# Fitting a minibinder to the edge of a methyltransferase

How does a small protein grip a surface that is part oily, part charged and part bare backbone? Our target, a methyltransferase type 11 domain-containing protein, offers a strand edge flanked by an arginine-rich helical stretch and a loop bearing prolines and a phenylalanine.

Here is the target: MAERRATVGFSYHKYEYFYTEHFGFDRRFYAGKKVLDIGCGPQGSLEWADGAALRVGLDPLALAYRRLGTRDHRMDYVTAGSEHIPFPDGAFDIVCAFNALDHVDDLERTISEIVRVVAPGGWFLLLTELNHAPTICEPVTFSWEIVRRFEPQLRLVDERHYEKTEDGMYPSIRAGVPYDHADHRQRYGILSAKFQKP

And here is our starting binder, 81 residues long: GERRRRRRVEFKFEVDGNEREGRVEFSLRREDDVASLDADAVVRDGDDVHEQAFSILVDDDVDDDDVNAAFLINFVKKVWS

The predicted pose of the binder on its target:
Amino acid sequence: MAERRATVGFSYHKYEYFYTEHFGFDRRFYAGKKVLDIGCGPQGSLEWADGAALRVGLDPLALAYRRLGTRDHRMDYVTAGSEHIPFPDGAFDIVCAFNALDHVDDLERTISEIVRVVAPGGWFLLLTELNHAPTICEPVTFSWEIVRRFEPQLRLVDERHYEKTEDGMYPSIRAGVPYDHADHRQRYGILSAKFQKP
Amino acid sequence: GERRRRRRVEFKFEVDGNEREGRVEFSLRREDDVASLDADAVVRDGDDVHEQAFSILVDDDVDDDDVNAAFLINFVKKVWS
Repeated sequence: MAERRATVGFSYHKYEYFYTEHFGFDRRFYAGKKVLDIGCGPQGSLEWADGAALRVGLDPLALAYRRLGTRDHRMDYVTAGSEHIPFPDGAFDIVCAFNALDHVDDLERTISEIVRVVAPGGWFLLLTELNHAPTICEPVTFSWEIVRRFEPQLRLVDERHYEKTEDGMYPSIRAGVPYDHADHRQRYGILSAKFQKP
Repeated sequence: GERRRRRRVEFKFEVDGNEREGRVEFSLRREDDVASLDADAVVRDGDDVHEQAFSILVDDDVDDDDVNAAFLINFVKKVWS
């Protein structure tokens, strides 16, 4: 009773939807899993996943985040950038990068590291804002086509495109308005992609 | 100082009936009022040797090398299982 009340009474459940229901999973899917959250931020992104075997948040700013309240979190924080993920090949059953790939120093190396650390049969979950359509100067750097950069090593299972209708990625995903690719105005969009490693 | 910060622990564990050998060298690093363990882990799986260096945050009130060693051993076992 008290443990259940404490878990429910602290606002960590707001992140759970994006790791679970949004991708067609639930909390039980995470039970016993090794989970890596790239660019996890200071807010306890995996605190809801108390049944997981391992919950690691990877963030180069993790040490600085400690003053923002991460001391009370049960997930593990590892201070590193995603260009050199300090874990062995296939270490994680579920790897997430939510609003994280636009902050990396070397996207190609980060993609290679993500592919490397996902376990066989494991999953990579991607949520990211895209600032605008590719330009002649930046044709493939950070566009809807980023999903191709993970193939064929990861198999794309589901891909959705949303309009950014709200102030922020997460409320825009909740709003659920499909991106209108026929409307050529330059504007933000949101990519949601689920991959599985064969 | 700096030299007394490095501790070494060795351990064994099994994955699917196969014994693995682990070694972790670590030190506690404090910056202001926050703390982390800087760790170098080596895991031997038969002829394969895996080496990783990482920094993992810990509670800044924990000042017990045995507690920190047990934490790292468990973490490494989970990672390499």

The binder's fourth strand pairs with target Tyr77 and Thr79, its helix rests against target Leu54, Val56, Phe87 and Pro88, and its acidic loops face the arginines. Every structure we discuss comes from a model, and every effect on binding is predicted from those structures, with nothing measured.

## 1. p.Asp40Leu

This swap is predicted to be helpful, and the design becomes the current lead. Neither aspartate nor leucine keeps a target contact from this spot on the binder's third strand, so contacts offer no explanation. Perhaps leucine simply suits a strand better.

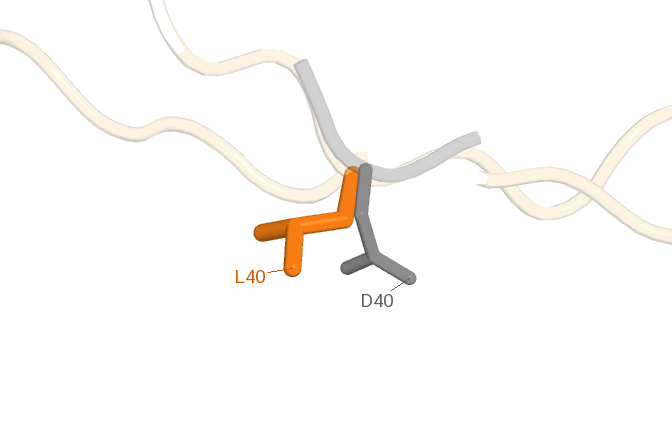
In p.Asp40Leu the old side chain is gray and the new one orange, while target residues, blue in close-ups, lie too far away to appear. Dashes in these pictures mark polar contacts in a single prediction; the text counts only contacts that most of the models share.

## 2. p.Ile56His + p.Asp60His

With two histidines, the design is predicted to bind far worse. In the current lead, binder Ile56 nestles against target Asp76 and Val78, while binder Asp60 pairs with target Arg71. Histidine plausibly replaces neither the greasy surface nor the negative charge, but the model finds no convincing arrangement to examine.

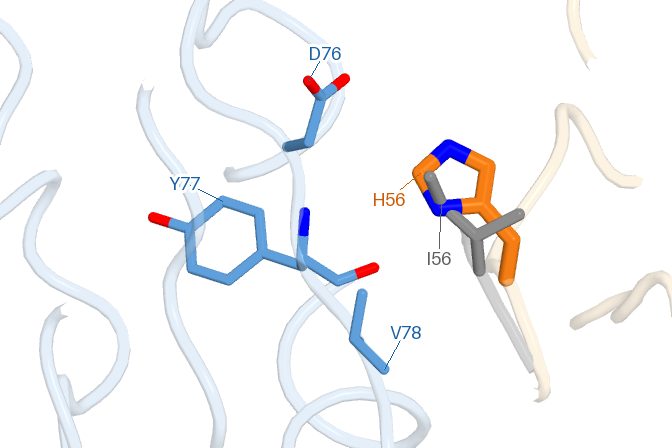
Here is p.Ile56His beside target Asp76, Tyr77 and Val78.

## 3. p.Val34Ala + p.Phe54Val

Trimming these two strand residues is predicted to be very harmful. Yet binder Ala34 still meets target Leu63 and Arg66, and binder Val54 keeps target Pro86 while adding Val78. Binder Gln52 trades target Pro86 for Pro88. Smaller side chains may fill the space less well, though we cannot blame either alone.

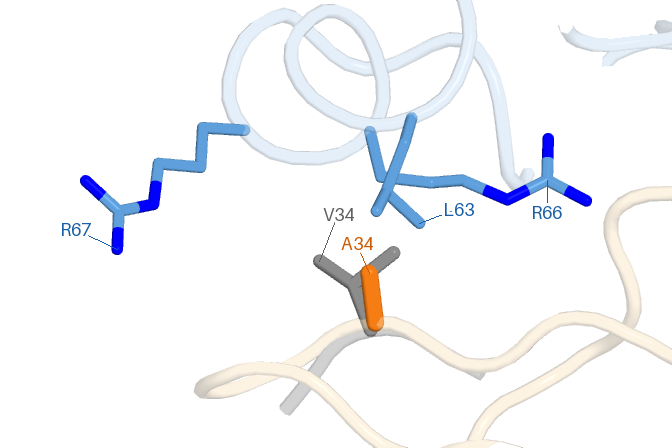
We see p.Val34Ala with target Leu63, Arg66 and Arg67.

## 4. p.Ser36Val + p.Trp80Arg

By the model, this design is far less likely to bind. Binder Ser36, on the third strand, only grazes target Leu63, whereas Trp80, on the binder's helix, lies against target Pro88. The variant cannot be placed reliably. Losing an aromatic ring against proline is a reasonable suspect.

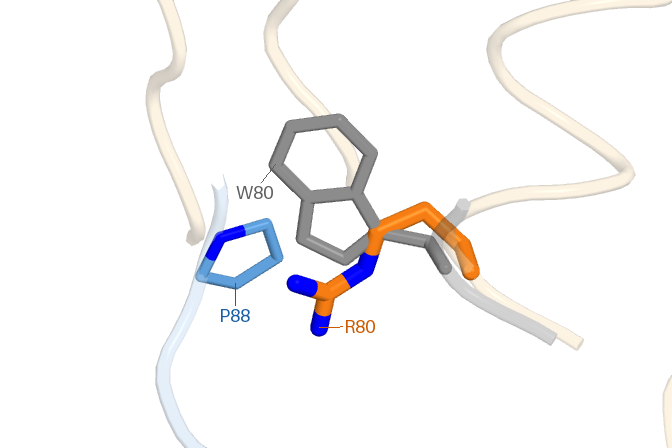
This view shows p.Trp80Arg and target Pro88.

## 5. p.Glu31Ala + p.Ile56Lys

Much worse binding is predicted for this pair. Binder Glu31, on the second strand, merely brushes target Leu63 and Arg67, while binder Ile56 sits against target Asp76 and Val78. Lysine might seem a natural partner for that aspartate, but no trustworthy complex emerges. Both polar replacements of Ile56 suggest a need for nonpolar packing, although each comes with another swap.

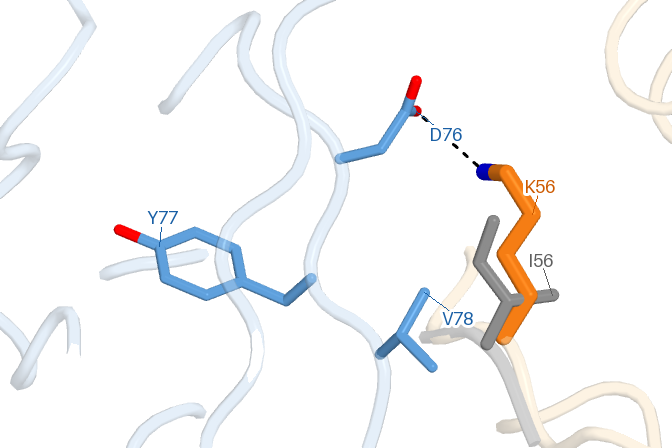
Target Asp76, Tyr77 and Val78 appear with p.Ile56Lys.

## 6. p.Phe71Tyr

Adding a hydroxyl is predicted to be harmless, and the current lead stays. On the binder's helix, phenylalanine hardly reaches target Asp76, while tyrosine hydrogen-bonds to it. That bond may only repay the cost of taking both groups away from water.

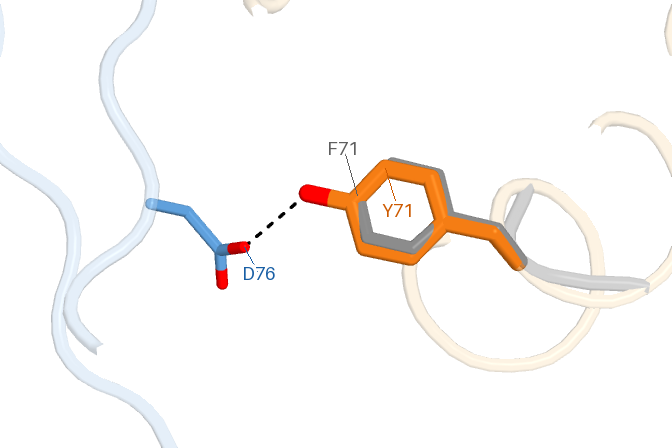
Here is p.Phe71Tyr near target Asp76.

## 7. p.Arg29Trp + p.Ser55Leu

Together, these swaps are predicted to do great harm. Binder Arg29, on the second strand, skims target Leu63, and binder Ser55 bonds backbone to backbone with target Thr79. Leucine has the same backbone groups, so added bulk at either position may be the trouble. With no dependable placement, that remains a guess.

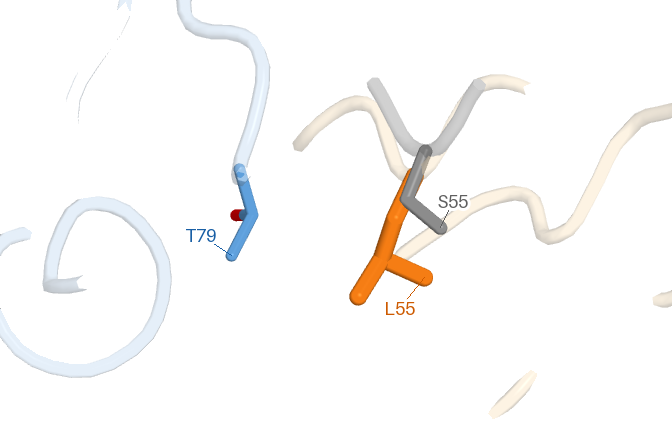
We see p.Ser55Leu alongside target Thr79.

## 8. p.Arg29Val + p.Glu31Val

This design is predicted to bind about as well as the current lead, which stands. Binder Val29 has no lasting target contact, binder Val31 settles against target Leu63, and binder Asp32 loses its salt bridge to target Arg67. These changes may cancel, or each may matter little.

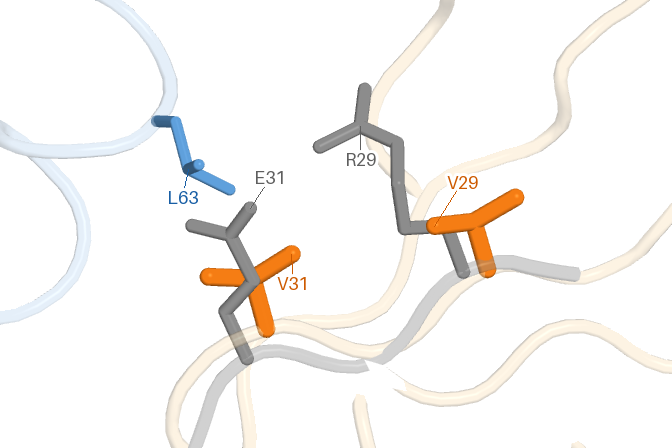
Target Leu63 is drawn with p.Arg29Val + p.Glu31Val.

## 9. p.Lys78Arg + p.Val79Phe

The model makes this design much less likely to bind. At the end of the binder's helix, Lys78 leans on target Leu54, and binder Val79 fits against target Phe87 and Pro88 while its backbone bonds to target Lys34. Larger residues may overcrowd this corner, though the variant's position is too uncertain to tell.

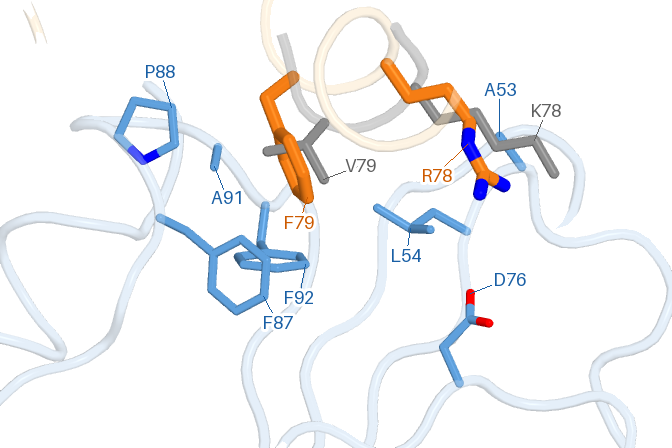
Here is p.Lys78Arg + p.Val79Phe among target residues including Leu54, Phe87 and Pro88.

## 10. p.Asp33Gly + p.Val67Glu

Better binding is predicted, and both swaps enter the current lead. In a binder loop, a faint contact from Asp33 to target Arg67 gives way to one from glycine to target Arg71. Binder position 67, on the helix, holds no target contact before or after. Contacts explain little here; a more flexible turn or a more favorable helix residue could contribute.

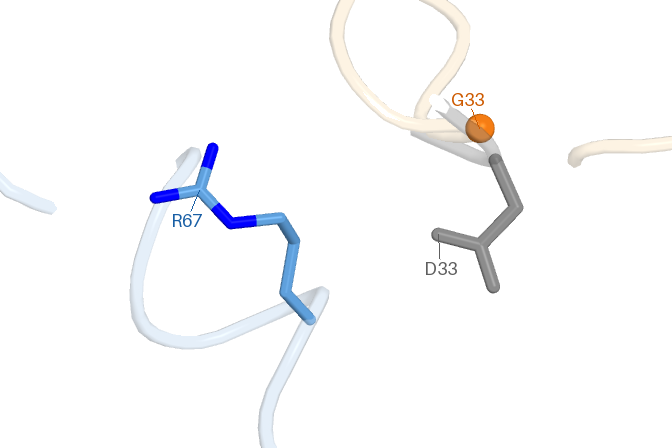
This view shows p.Asp33Gly and target Arg67.

## 11. p.Leu57Trp

This single swap is predicted to be very harmful. From the binder's fourth strand, leucine fits among target Ala62, Leu63, Arg66 and Tyr77. Tryptophan keeps Ala62 and Tyr77, backbone bond included, but exchanges Leu63 and Arg66 for target Thr70. Binder Glu31 also loses target Leu63. The large, flat ring apparently fits this hollow poorly.

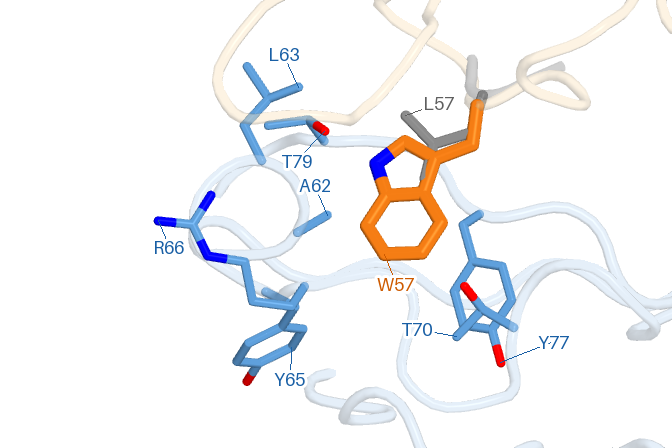
Target residues around p.Leu57Trp include Ala62, Leu63, Arg66, Thr70 and Tyr77.

## 12. p.Gly1Arg + p.Gly33Asp

This design is predicted to bind far worse. The binder's first residue has no stable target contact either way. Restored binder Asp33 gains a backbone hydrogen bond to target Arg71, while binder Glu31 leaves target Leu63. The result fits a preference for glycine in this loop, but the terminal arginine could also be responsible.

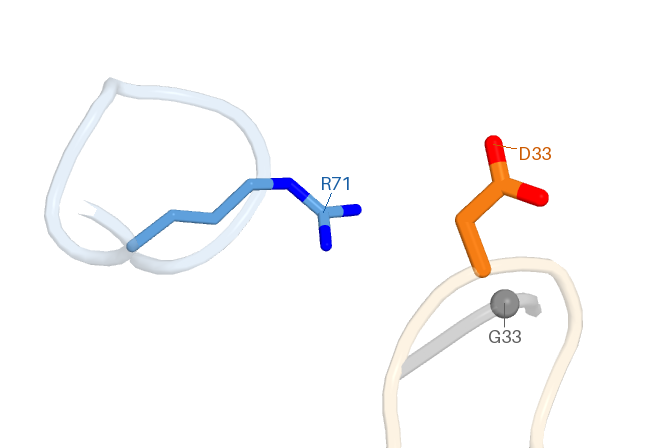
We see p.Gly33Asp with target Arg71.

## 13. p.Asp32Asn

Predicted binding is essentially unchanged, so the current lead stays. Aspartate in this binder loop forms a salt bridge with target Arg67, which neutral asparagine scarcely touches. The charge pair seems to contribute little.

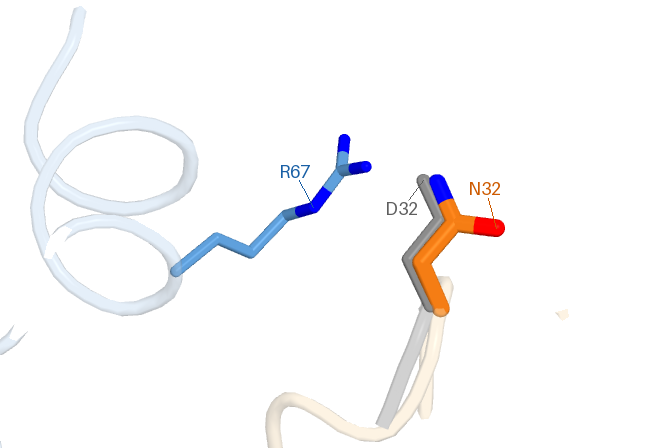
Here is p.Asp32Asn beside target Arg67.

## 14. p.Asp32Gly

Removing the side chain altogether is also predicted to be harmless, though the swap is not carried forward. The bridge to target Arg67 again dwindles to a glancing contact, perhaps cheaply because water can satisfy the arginine instead.

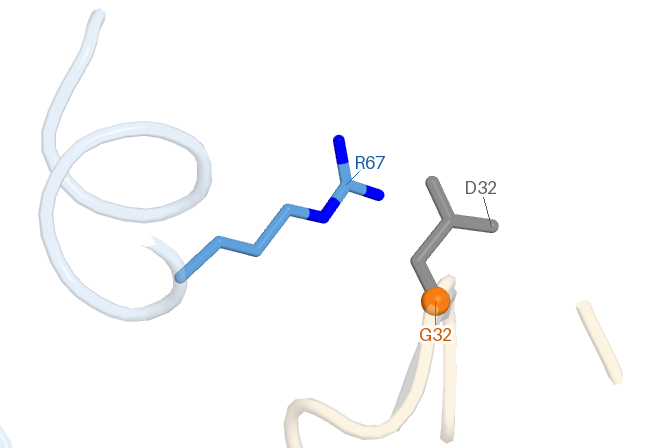
Target Arg67 appears with p.Asp32Gly.

## 15. p.Asp32Phe

Phenylalanine makes binding far less likely, by the model, and no reliable complex forms. Losing the bridge to target Arg67 is an inadequate explanation, since asparagine and glycine lose it too. More probably, this binder loop cannot accommodate a bulky hydrophobic ring.

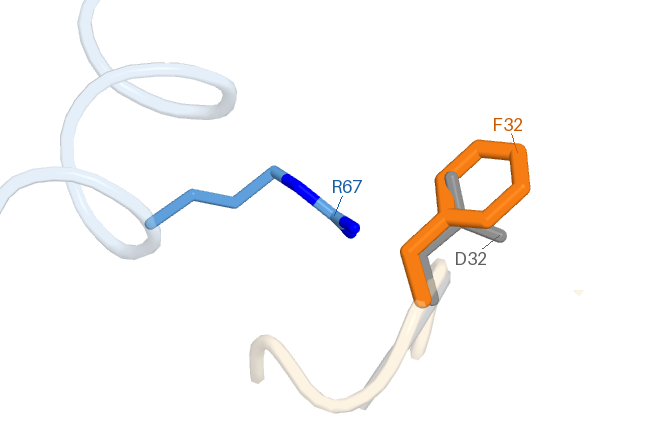
This view shows p.Asp32Phe and target Arg67.

## 16. p.His50Asp

This design is predicted to bind better and becomes the current lead. Histidine, on the binder's fourth strand, has no consistent target contact, whereas aspartate rests against target Pro88. No salt bridge appears, so the shorter side chain may simply fit better beside the proline.

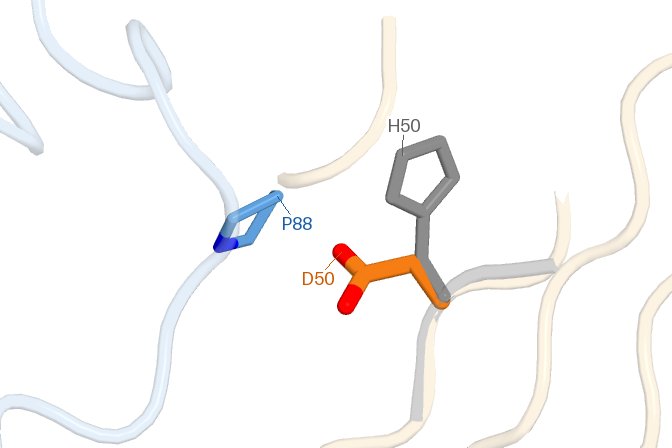
We see p.His50Asp next to target Pro88.

## 17. p.Gln52Phe

The swap is predicted to be harmful. On the binder's fourth strand, glutamine lies against target Pro86 and Phe87 and hydrogen-bonds to the latter's backbone. Phenylalanine adds target Pro88 but cannot make that bond. Binder Asp50, Asp60 and Val79 also lose their packing against target Pro88, Arg71 and Leu54, respectively. The ring probably costs more than it brings.

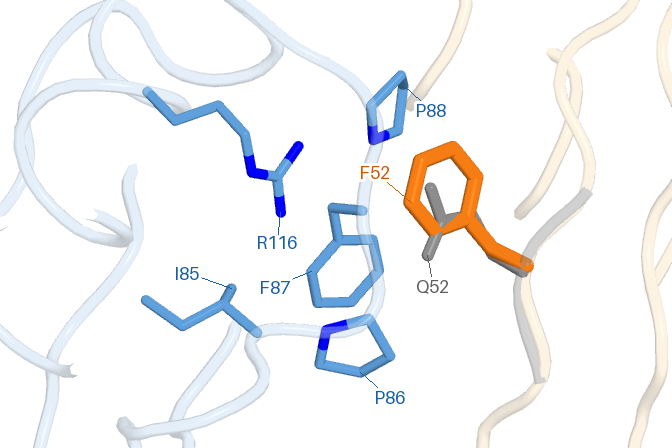
Here is p.Gln52Phe with target Ile85, Pro86, Phe87, Pro88 and Arg116.

## What this target wants

The best overall is design 16, carrying p.Asp33Gly + p.Asp40Leu + p.His50Asp + p.Val67Glu, and it is predicted to bind far better than the start.

Its sequence is: GERRRRRRVEFKFEVDGNEREGRVEFSLRREDGVASLDALAVVRDGDDVDEQAFSILVDDDVDDDDENAAFLINFVKKVWS

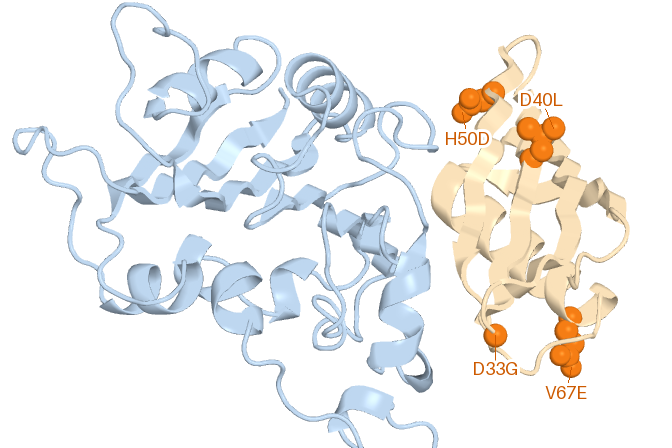
The final complex shows the target in pale blue and the binder in pale orange, with side chains changed from the start as orange spheres.

The predictions favor preserving the binder's fourth strand, with Ser55 and Leu57 paired to the backbone of target Thr79 and Tyr77. They favor medium-sized aliphatic side chains at binder positions 56 and 57, and a hydrogen-bonding glutamine at 52. Paired swaps suggest, less firmly, keeping binder Val34 and Phe54, along with an acid at 60 for target Arg71. On the binder's helix, Val79, Trp80 and the untested Phe75 cover the hydrophobic patch around target Phe87 and Pro88.

The predicted gains lie around or outside that core: aspartate at binder position 50, leucine at 40, and glycine at 33 together with glutamate at 67. Binder position 32 can do without its charge, provided it stays small. The model disfavors aromatic bulk at binder positions 32, 52 and 57 and, more tentatively, polar or charged replacements at 56 and 80.